The target is nicotinamidase from Aculeata.

Target sequence: MEVKCNQSTVVEKKKWSIEKFLAEFDLSEKDGNLNYANFHSICVTLFYPNEIKQDEWRIREIFCSFDLNKDGILQQQEWKTFCDWLRVILEPVDALLIVDIQNDFIDGSLALRTCEAKQDGIDVVEPINYLLKNGLFDKIIYSLDWHPENHISFYENLHLRELHPDSKVTKDNAKLFDTVVFADPYLEQILWPKHCVMNTWGSQLHKDLLITPNSVQVRKGQNSDMDAYSVFYNNNYKKTMELQKILNELGVTRIFVCGLAYDVCVKFTCLDGLQLGHAVAVIDDCCRGVSVPNIEKTKKLIHENGGLITNSHDVLEMINEGKRSLIMSHQIAKTMICCHAANCMN

Starting binder: MSREEFLKKLAEEFFEQFLEYFFDFSSFRYGNPTYDEEDLYQLALRFLRHYVLRHPGGPSRFSGLSDSDIEFIARQILDRFIDRVSN

Here is the predicted structure of the unmutated complex.
Amino acid sequence: MEVKCNQSTVVEKKKWSIEKFLAEFDLSEKDGNLNYANFHSICVTLFYPNEIKQDEWRIREIFCSFDLNKDGILQQQEWKTFCDWLRVILEPVDALLIVDIQNDFIDGSLALRTCEAKQDGIDVVEPINYLLKNGLFDKIIYSLDWHPENHISFYENLHLRELHPDSKVTKDNAKLFDTVVFADPYLEQILWPKHCVMNTWGSQLHKDLLITPNSVQVRKGQNSDMDAYSVFYNNNYKKTMELQKILNELGVTRIFVCGLAYDVCVKFTCLDGLQLGHAVAVIDDCCRGVSVPNIEKTKKLIHENGGLITNSHDVLEMINEGKRSLIMSHQIAKTMICCHAANCMN
Amino acid sequence: MSREEFLKKLAEEFFEQFLEYFFDFSSFRYGNPTYDEEDLYQLALRFLRHYVLRHPGGPSRFSGLSDSDIEFIARQILDRFIDRVSN
Repeated sequence: MEVKCNQSTVVEKKKWSIEKFLAEFDLSEKDGNLNYANFHSICVTLFYPNEIKQDEWRIREIFCSFDLNKDGILQQQEWKTFCDWLRVILEPVDALLIVDIQNDFIDGSLALRTCEAKQDGIDVVEPINYLLKNGLFDKIIYSLDWHPENHISFYENLHLRELHPDSKVTKDNAKLFDTVVFADPYLEQILWPKHCVMNTWGSQLHKDLLITPNSVQVRKGQNSDMDAYSVFYNNNYKKTMELQKILNELGVTRIFVCGLAYDVCVKFTCLDGLQLGHAVAVIDDCCRGVSVPNIEKTKKLIHENGGLITNSHDVLEMINEGKRSLIMSHQIAKTMICCHAANCMN
Repeated sequence: MSREEFLKKLAEEFFEQFLEYFFDFSSFRYGNPTYDEEDLYQLALRFLRHYVLRHPGGPSRFSGLSDSDIEFIARQILDRFIDRVSN
């Protein structure tokens, strides 16, 4: 069911004029006010019905976060904040972030099909290519693990550095995928097979993955003494800054994340993006991972931190057909305004 | 080193990272929201909780930190932030 106020032109497009949208509700951007009932009606027009049904509390929380004086009406400055939020969600700027679809994770030294979950990394290539061919994304970003030969993450390099006494696994008994603790810097590190060494076949993007014009490639993990799962941060929580700069310069409002591994680099990229205030959706059918239990925990963490778990079909609806997620729009609202203790009428 | 001195040193280590986080979080793309001291404190808490709980196989000098330790560190970061922007 859709309750409409004669809004065929408003519903048809990815980018809507805020003036025309508000006029459908007999409102004007320059001078208006909004009670909860009318705010709720606007949300019903904007967002997926199933999210509204499941997450009704989000609509109230957004309203309460804008209603600073708690009088139940968004007016004056509160109205302007609402209009700023509405403009962002009516005029999205979309990035697709394609994480680490590299030979070593598919057919090479750390092929995911050899991991606990027995998932094949090649399975993401076709649905991602379909998104690349058919999705009207504003920016495509590929990330690449890009390690020097002496990288700290390699099991084969264990001999190069001293372990801290806290390490329960020692050099004598260490096995692939064990966690050790290095002394300097003090660092817990999973020992991976040697992988994605810079300028090798293993570090190349898979040959069947489409590389679009005007896309960018972001490299990570180049510091020999520090691994980097997230595209935003090294594992020591220092920012790499390249991705954030790209997103800021383009004014990206929605980030769609896919790639490898679901429960490692994709996980930490999504969680870091959410912590930075980005609206993030992970494309479930375009991700493969190491461990089924960890993948399920990852989806739960992403959701609990304000992220959307979506699929490639719904992404095309959002990118091409003007569909909008309440979950993602709630995250945008939280970033726009500091909610004082979320003390709204829940 | 006392517990308090240790926590103050952690706050010093994280301050520049918090500045970068704040800059990125408050970026142009969403307008220009206003932040009072309580808002800034909540942002410092948000930063620290993510940083502490985000454990991607890096060192965890933070695993023994209580909620009150994190709140103390956030307050120290906030005090440094206010001092920096006032001078």

Every structure and effect on binding described here was computed, and none was measured.

The first step combined p.Glu20Leu and p.Arg29Lys. The binder's Glu20 had rested on the target's Lys239, hydrogen-bonding through its own backbone, and Arg29 had bonded to the target's His278. Together, the changes tightened predicted binding, and both were kept. Leu20 lay against the target's Lys238, while Lys29 found no lasting partner. Leucine may suit the greasy stem of a lysine, though either change could explain the gain.

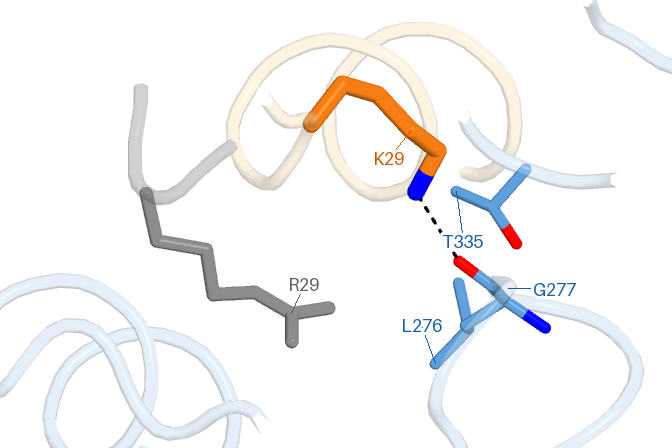
The p.Arg29Lys change near target Leu276, Gly277 and Thr335, with the old side chain gray, the new one orange and the target blue. Here and below, any dashes link polar atoms that lie close in one sampled model; the text counts only contacts that most of the models share.

Next came p.Tyr21Phe and p.Ile82Leu. Tyr21 had touched the target's Leu276 and hydrogen-bonded to its Gln275 backbone, while Ile82 had no regular contact. The pair presumably made a binder superior to the best design so far, and was carried forward. Phe21 pressed against both target residues and Leu82 stayed off the interface, suggesting that the ring mattered more than its hydroxyl.

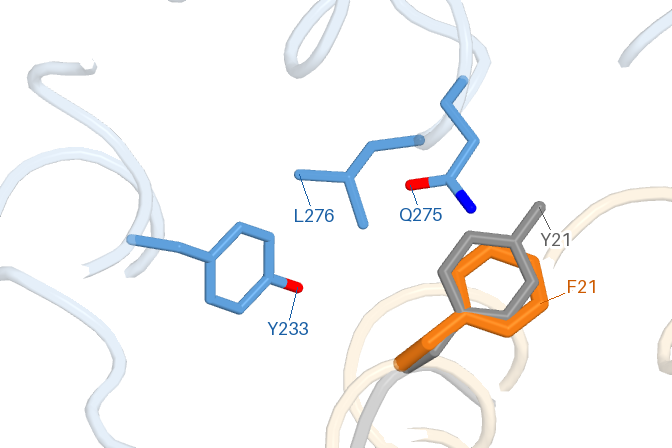
The p.Tyr21Phe change beside target Gln275 and Leu276.

The third step, p.Phe21Leu with p.Gly57Lys, replaced that ring and a loop glycine that grazed the target's Thr179, Glu188 and Ile190. Modelled binding moved sharply downward. No reliable pose emerged, so the cause was unclear: leucine may have filled the space poorly, or lysine crowded the loop.

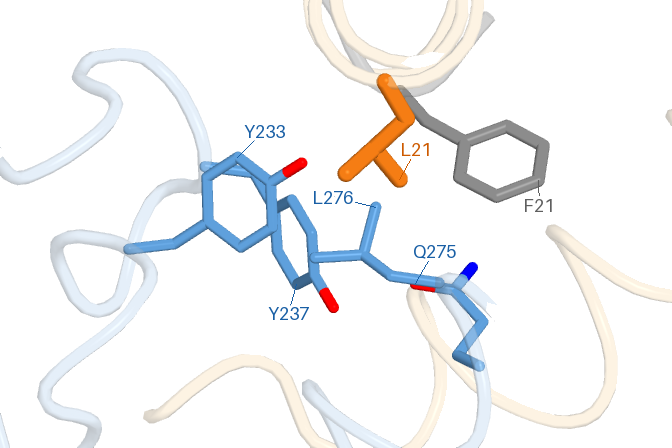
The p.Phe21Leu change, overlaid on the earlier pose, near target Gln275 and Leu276.

Then came p.Tyr30Asn and p.Arg46His. Tyr30 had nestled against the target's Val88, Ile332, Thr335 and Met336, and Arg46 had hydrogen-bonded to the target backbone at Leu274 and Gln275. The changes greatly loosened predicted binding. The complex could not be modelled with confidence, perhaps because asparagine covers little hydrophobic surface and histidine lacks arginine's reach.

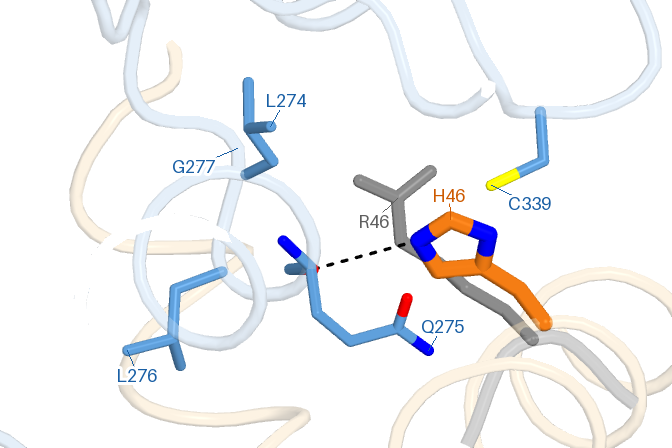
The p.Arg46His change near target Leu274 and Gln275.

The fifth step paired p.Phe25His, at a ring lying on the target's Leu276, with p.Arg46Tyr, at the same backbone-bonding arginine. The result was predicted to be far inferior to the best design so far. Again the binder had no dependable placement. A more polar ring against leucine and the loss of arginine's hydrogen-bond donors were both plausible costs.

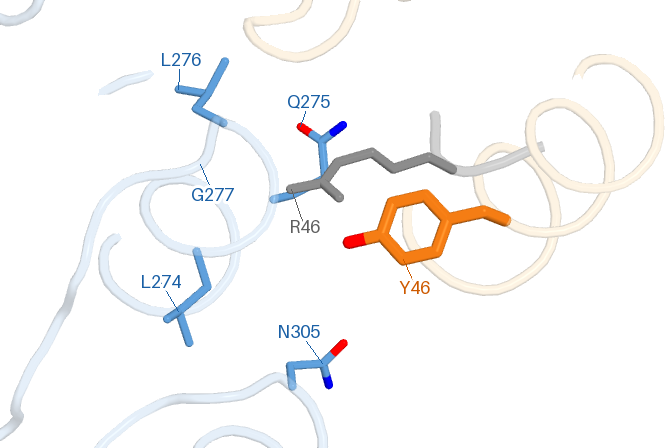
The p.Arg46Tyr change near target Leu274, Gln275 and Leu276.

With p.Phe21Ile and p.Arg46Glu, both binder residues touching the target's Gln275 side chain or backbone here were replaced. Per the model, binding fell steeply. The pose was uncertain, but glutamate cannot donate hydrogen bonds to backbone carbonyls, and isoleucine lacks a ring's broad face.

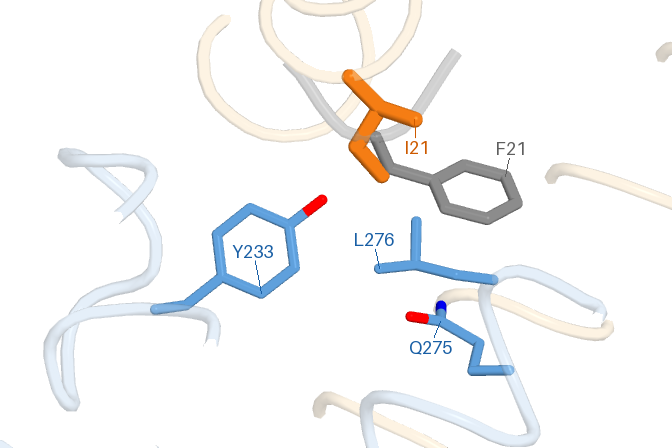
The p.Phe21Ile change, overlaid on the earlier pose, near target Gln275 and Leu276.

The seventh step introduced p.Phe25Tyr and p.Phe28Thr. Phe25 had sat on the target's Leu276, and Phe28 on its Gly277 and His278. These changes strengthened predicted binding, giving a new best design so far. Tyr25 stayed on Leu276. Thr28 kept the old contacts and hydrogen-bonded to the target's Gln244 and Leu276 backbone, while the binder's Ser27 also reached Gln244. A small hydroxyl side chain probably suited this polar spot, although its effect was not isolated.

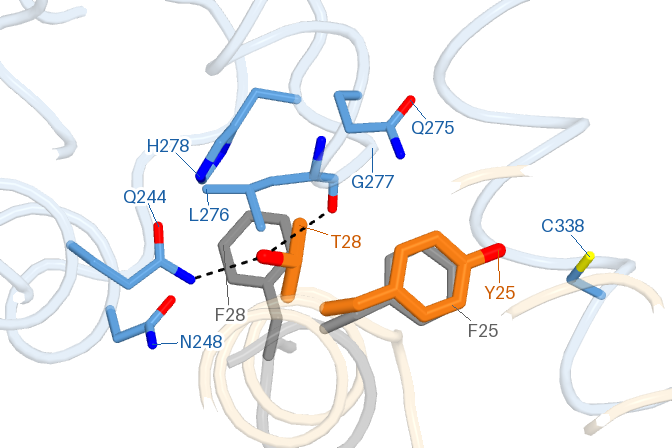
The p.Phe28Thr and p.Phe25Tyr changes among target Gln244, Leu276, Gly277 and His278.

Next, p.Arg46Lys accompanied p.His50Tyr. Beside the arginine's hold on the target's Leu274 and Gln275, His50 had touched the target's Tyr237, Leu271 and Gln275 and hydrogen-bonded to its Asp272. The variant was predicted to bind on par with the best design so far and was not adopted. Lys46 stayed on Gln275 but lost Leu274, while Tyr50 preserved histidine's contacts and added a bond to the Asp272 backbone. A gain may have offset a loss, or both changes may have been tolerated.

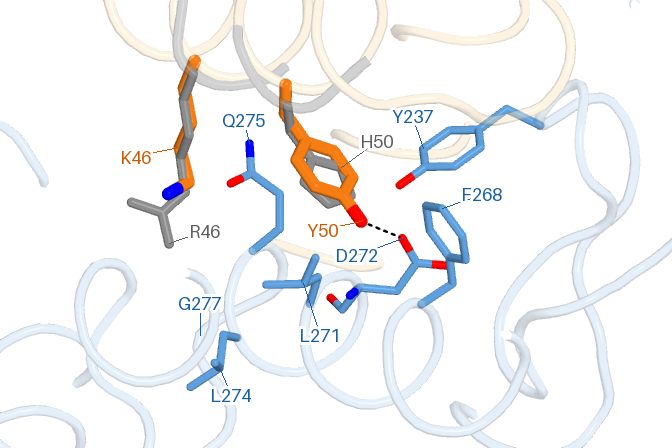
The p.His50Tyr and p.Arg46Lys changes around target Tyr237, Asp272 and Gln275.

The ninth step joined p.Arg46Leu, at that arginine, to p.Leu53Ile, at a residue leaning on the target's Leu301. Computed binding moved downward. Leu46 still met the target's Gln275 but no longer bonded to Leu274, and Ile53 lost Leu301. Either loss could have contributed.

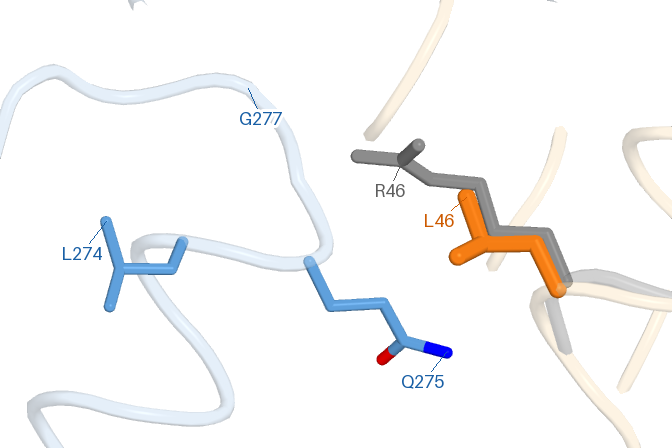
The p.Arg46Leu change near target Leu274 and Gln275.

Another step at the arginine, p.Arg46Thr, came with p.Pro56Lys, whose proline had been tucked against the target's Tyr229, Asn235 and Phe268. The pair weakened predicted binding. The binder shifted, Thr46 touched the target's Gln275 without hydrogen bonds, and Lys56 had no stable contact. A compact, rigid proline likely fit that aromatic patch better.

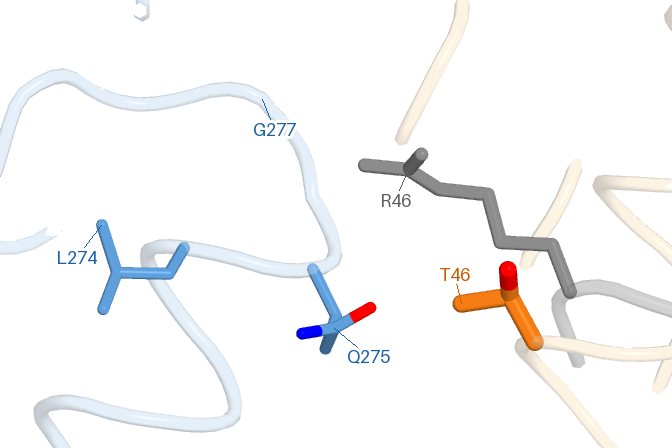
The p.Arg46Thr change near target Leu274 and Gln275.

Then came p.Thr34Ile and p.Arg54Lys. Thr34 had only brushed the target's Cys339 and Asn343. Arg54 had formed a salt bridge with the target's Asp272, lain against Tyr237 and Phe268, and bonded to the backbone of Tyr233, Asn234 and Asn235. This binder was presumably inferior to the best design so far. Ile34 made no consistent contact, and Lys54 merely skimmed the surface. Charge alone seemed insufficient, probably because arginine's flat, branched tip can bond in several directions at once.

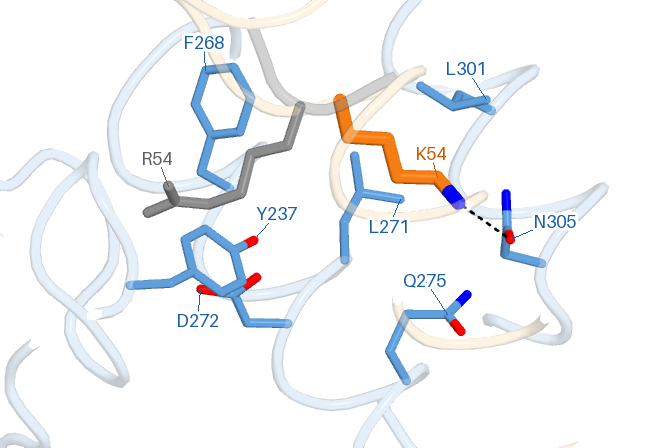
The p.Arg54Lys change among target Tyr237, Phe268 and Asp272.

The twelfth step combined p.Phe21Ile and p.Arg46Phe, replacing the ring on the target's Leu276 and the arginine bonded to its Leu274 and Gln275. Modelled binding dropped a long way. There was no trustworthy pose to inspect, though a phenyl ring could not supply arginine's hydrogen bonds.

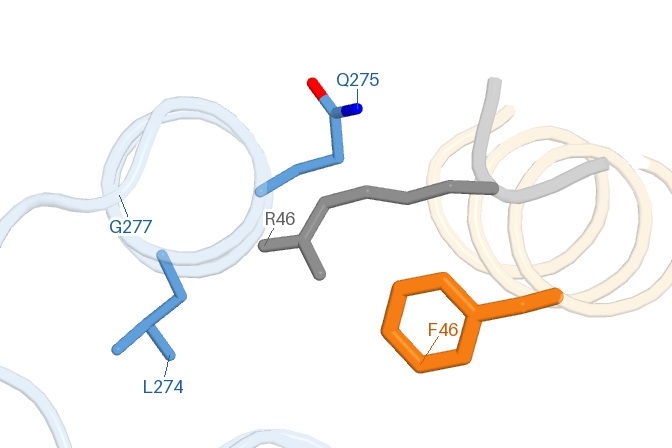
The p.Arg46Phe change near target Leu274 and Gln275.

The change p.Arg46Tyr returned at that site with p.Arg61Gln, whose arginine had rested on the target's Tyr186. They loosened predicted binding severely. Tyr46 touched the target's Gln275 without the backbone bonds, and Gln61 hardly reached Tyr186. Both variants carrying Tyr46 fared badly, casting suspicion on it without isolating it.

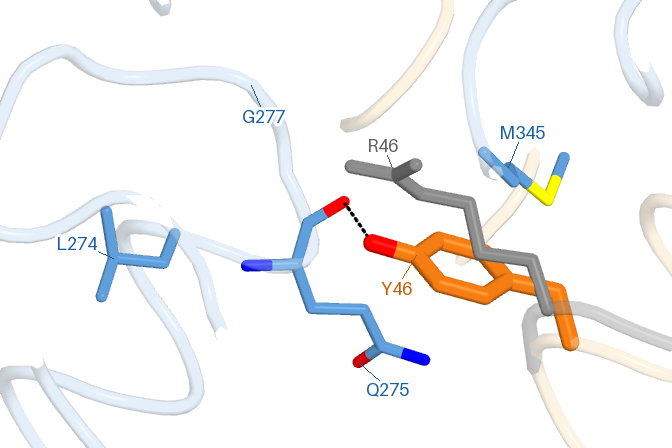
The p.Arg46Tyr change near target Leu274, Gln275 and Gly277.

Next, p.Leu20Phe and p.Tyr30Glu altered the leucine on the target's Lys238 and the tyrosine on its Val88, Ile332, Thr335 and Met336. The predicted binding was much poorer than that of the best design so far. Phe20 retained Lys238, but Glu30 lost the whole patch, and the binder's Asp24 and Thr28 lost bonds to the target's Gln244. Putting a charge by a largely hydrophobic surface was the likelier cause.

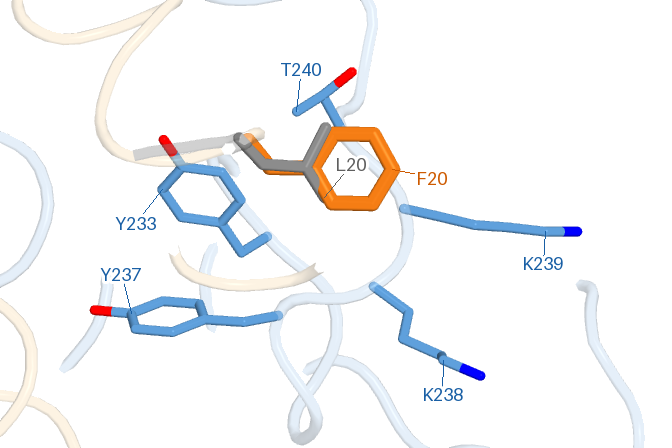
The p.Leu20Phe change near target Lys238 and Lys239.

The fifteenth step, p.Phe21Met with p.Tyr51Asp, replaced rings lying on the target's Leu276 and Tyr237, respectively. Per the model, binding declined. Met21 moved to the target's Tyr233, Asp51 scarcely met Tyr237, and the binder's Phe47 and His50 also lost Tyr237. Thinner aromatic packing may explain the result.

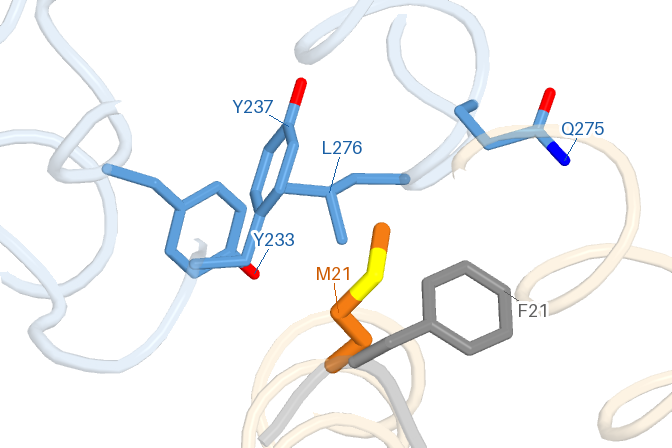
The p.Phe21Met change among target Tyr233, Tyr237 and Leu276.

The best design overall came from the seventh step and carried p.Glu20Leu, p.Tyr21Phe, p.Phe25Tyr, p.Phe28Thr, p.Arg29Lys and p.Ile82Leu. It was predicted to bind far better than the starting design, with a confidently modelled interface.

Final binder: MSREEFLKKLAEEFFEQFLLFFFDYSSTKYGNPTYDEEDLYQLALRFLRHYVLRHPGGPSRFSGLSDSDIEFIARQILDRFLDRVSN

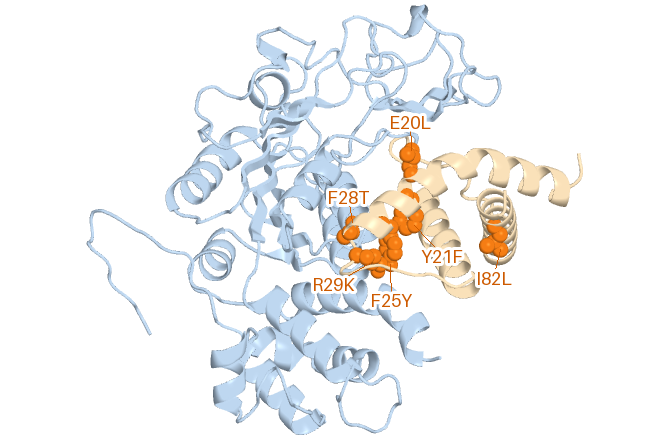
The final complex, with the target pale blue, the binder pale orange and the changed side chains as orange spheres.

Although changes always came in pairs, the predictions favored a consistent pattern. On the binder's first helix, they favored aromatic rings at positions 21 and 25 against the target's Leu276, and a small hydroxyl side chain at 28 near its Gln244. In the loops, they favored tyrosine at 30 on the target's Val88, Ile332 and Met336, arginine at 54 between its Asp272 and the Tyr233–Asn235 backbone, and proline at 56 against its Tyr229 and Phe268. On the second helix, they favored a long, positive hydrogen-bond donor at 46 by the target's Leu274 and Gln275, histidine or tyrosine at 50 by its Asp272, and tyrosine at 51 on its Tyr237. They argued against non-aromatic residues at 21, small polar or acidic ones at 30 and 51, lysine at 54 or 56, and anything tried at 46 other than arginine or lysine.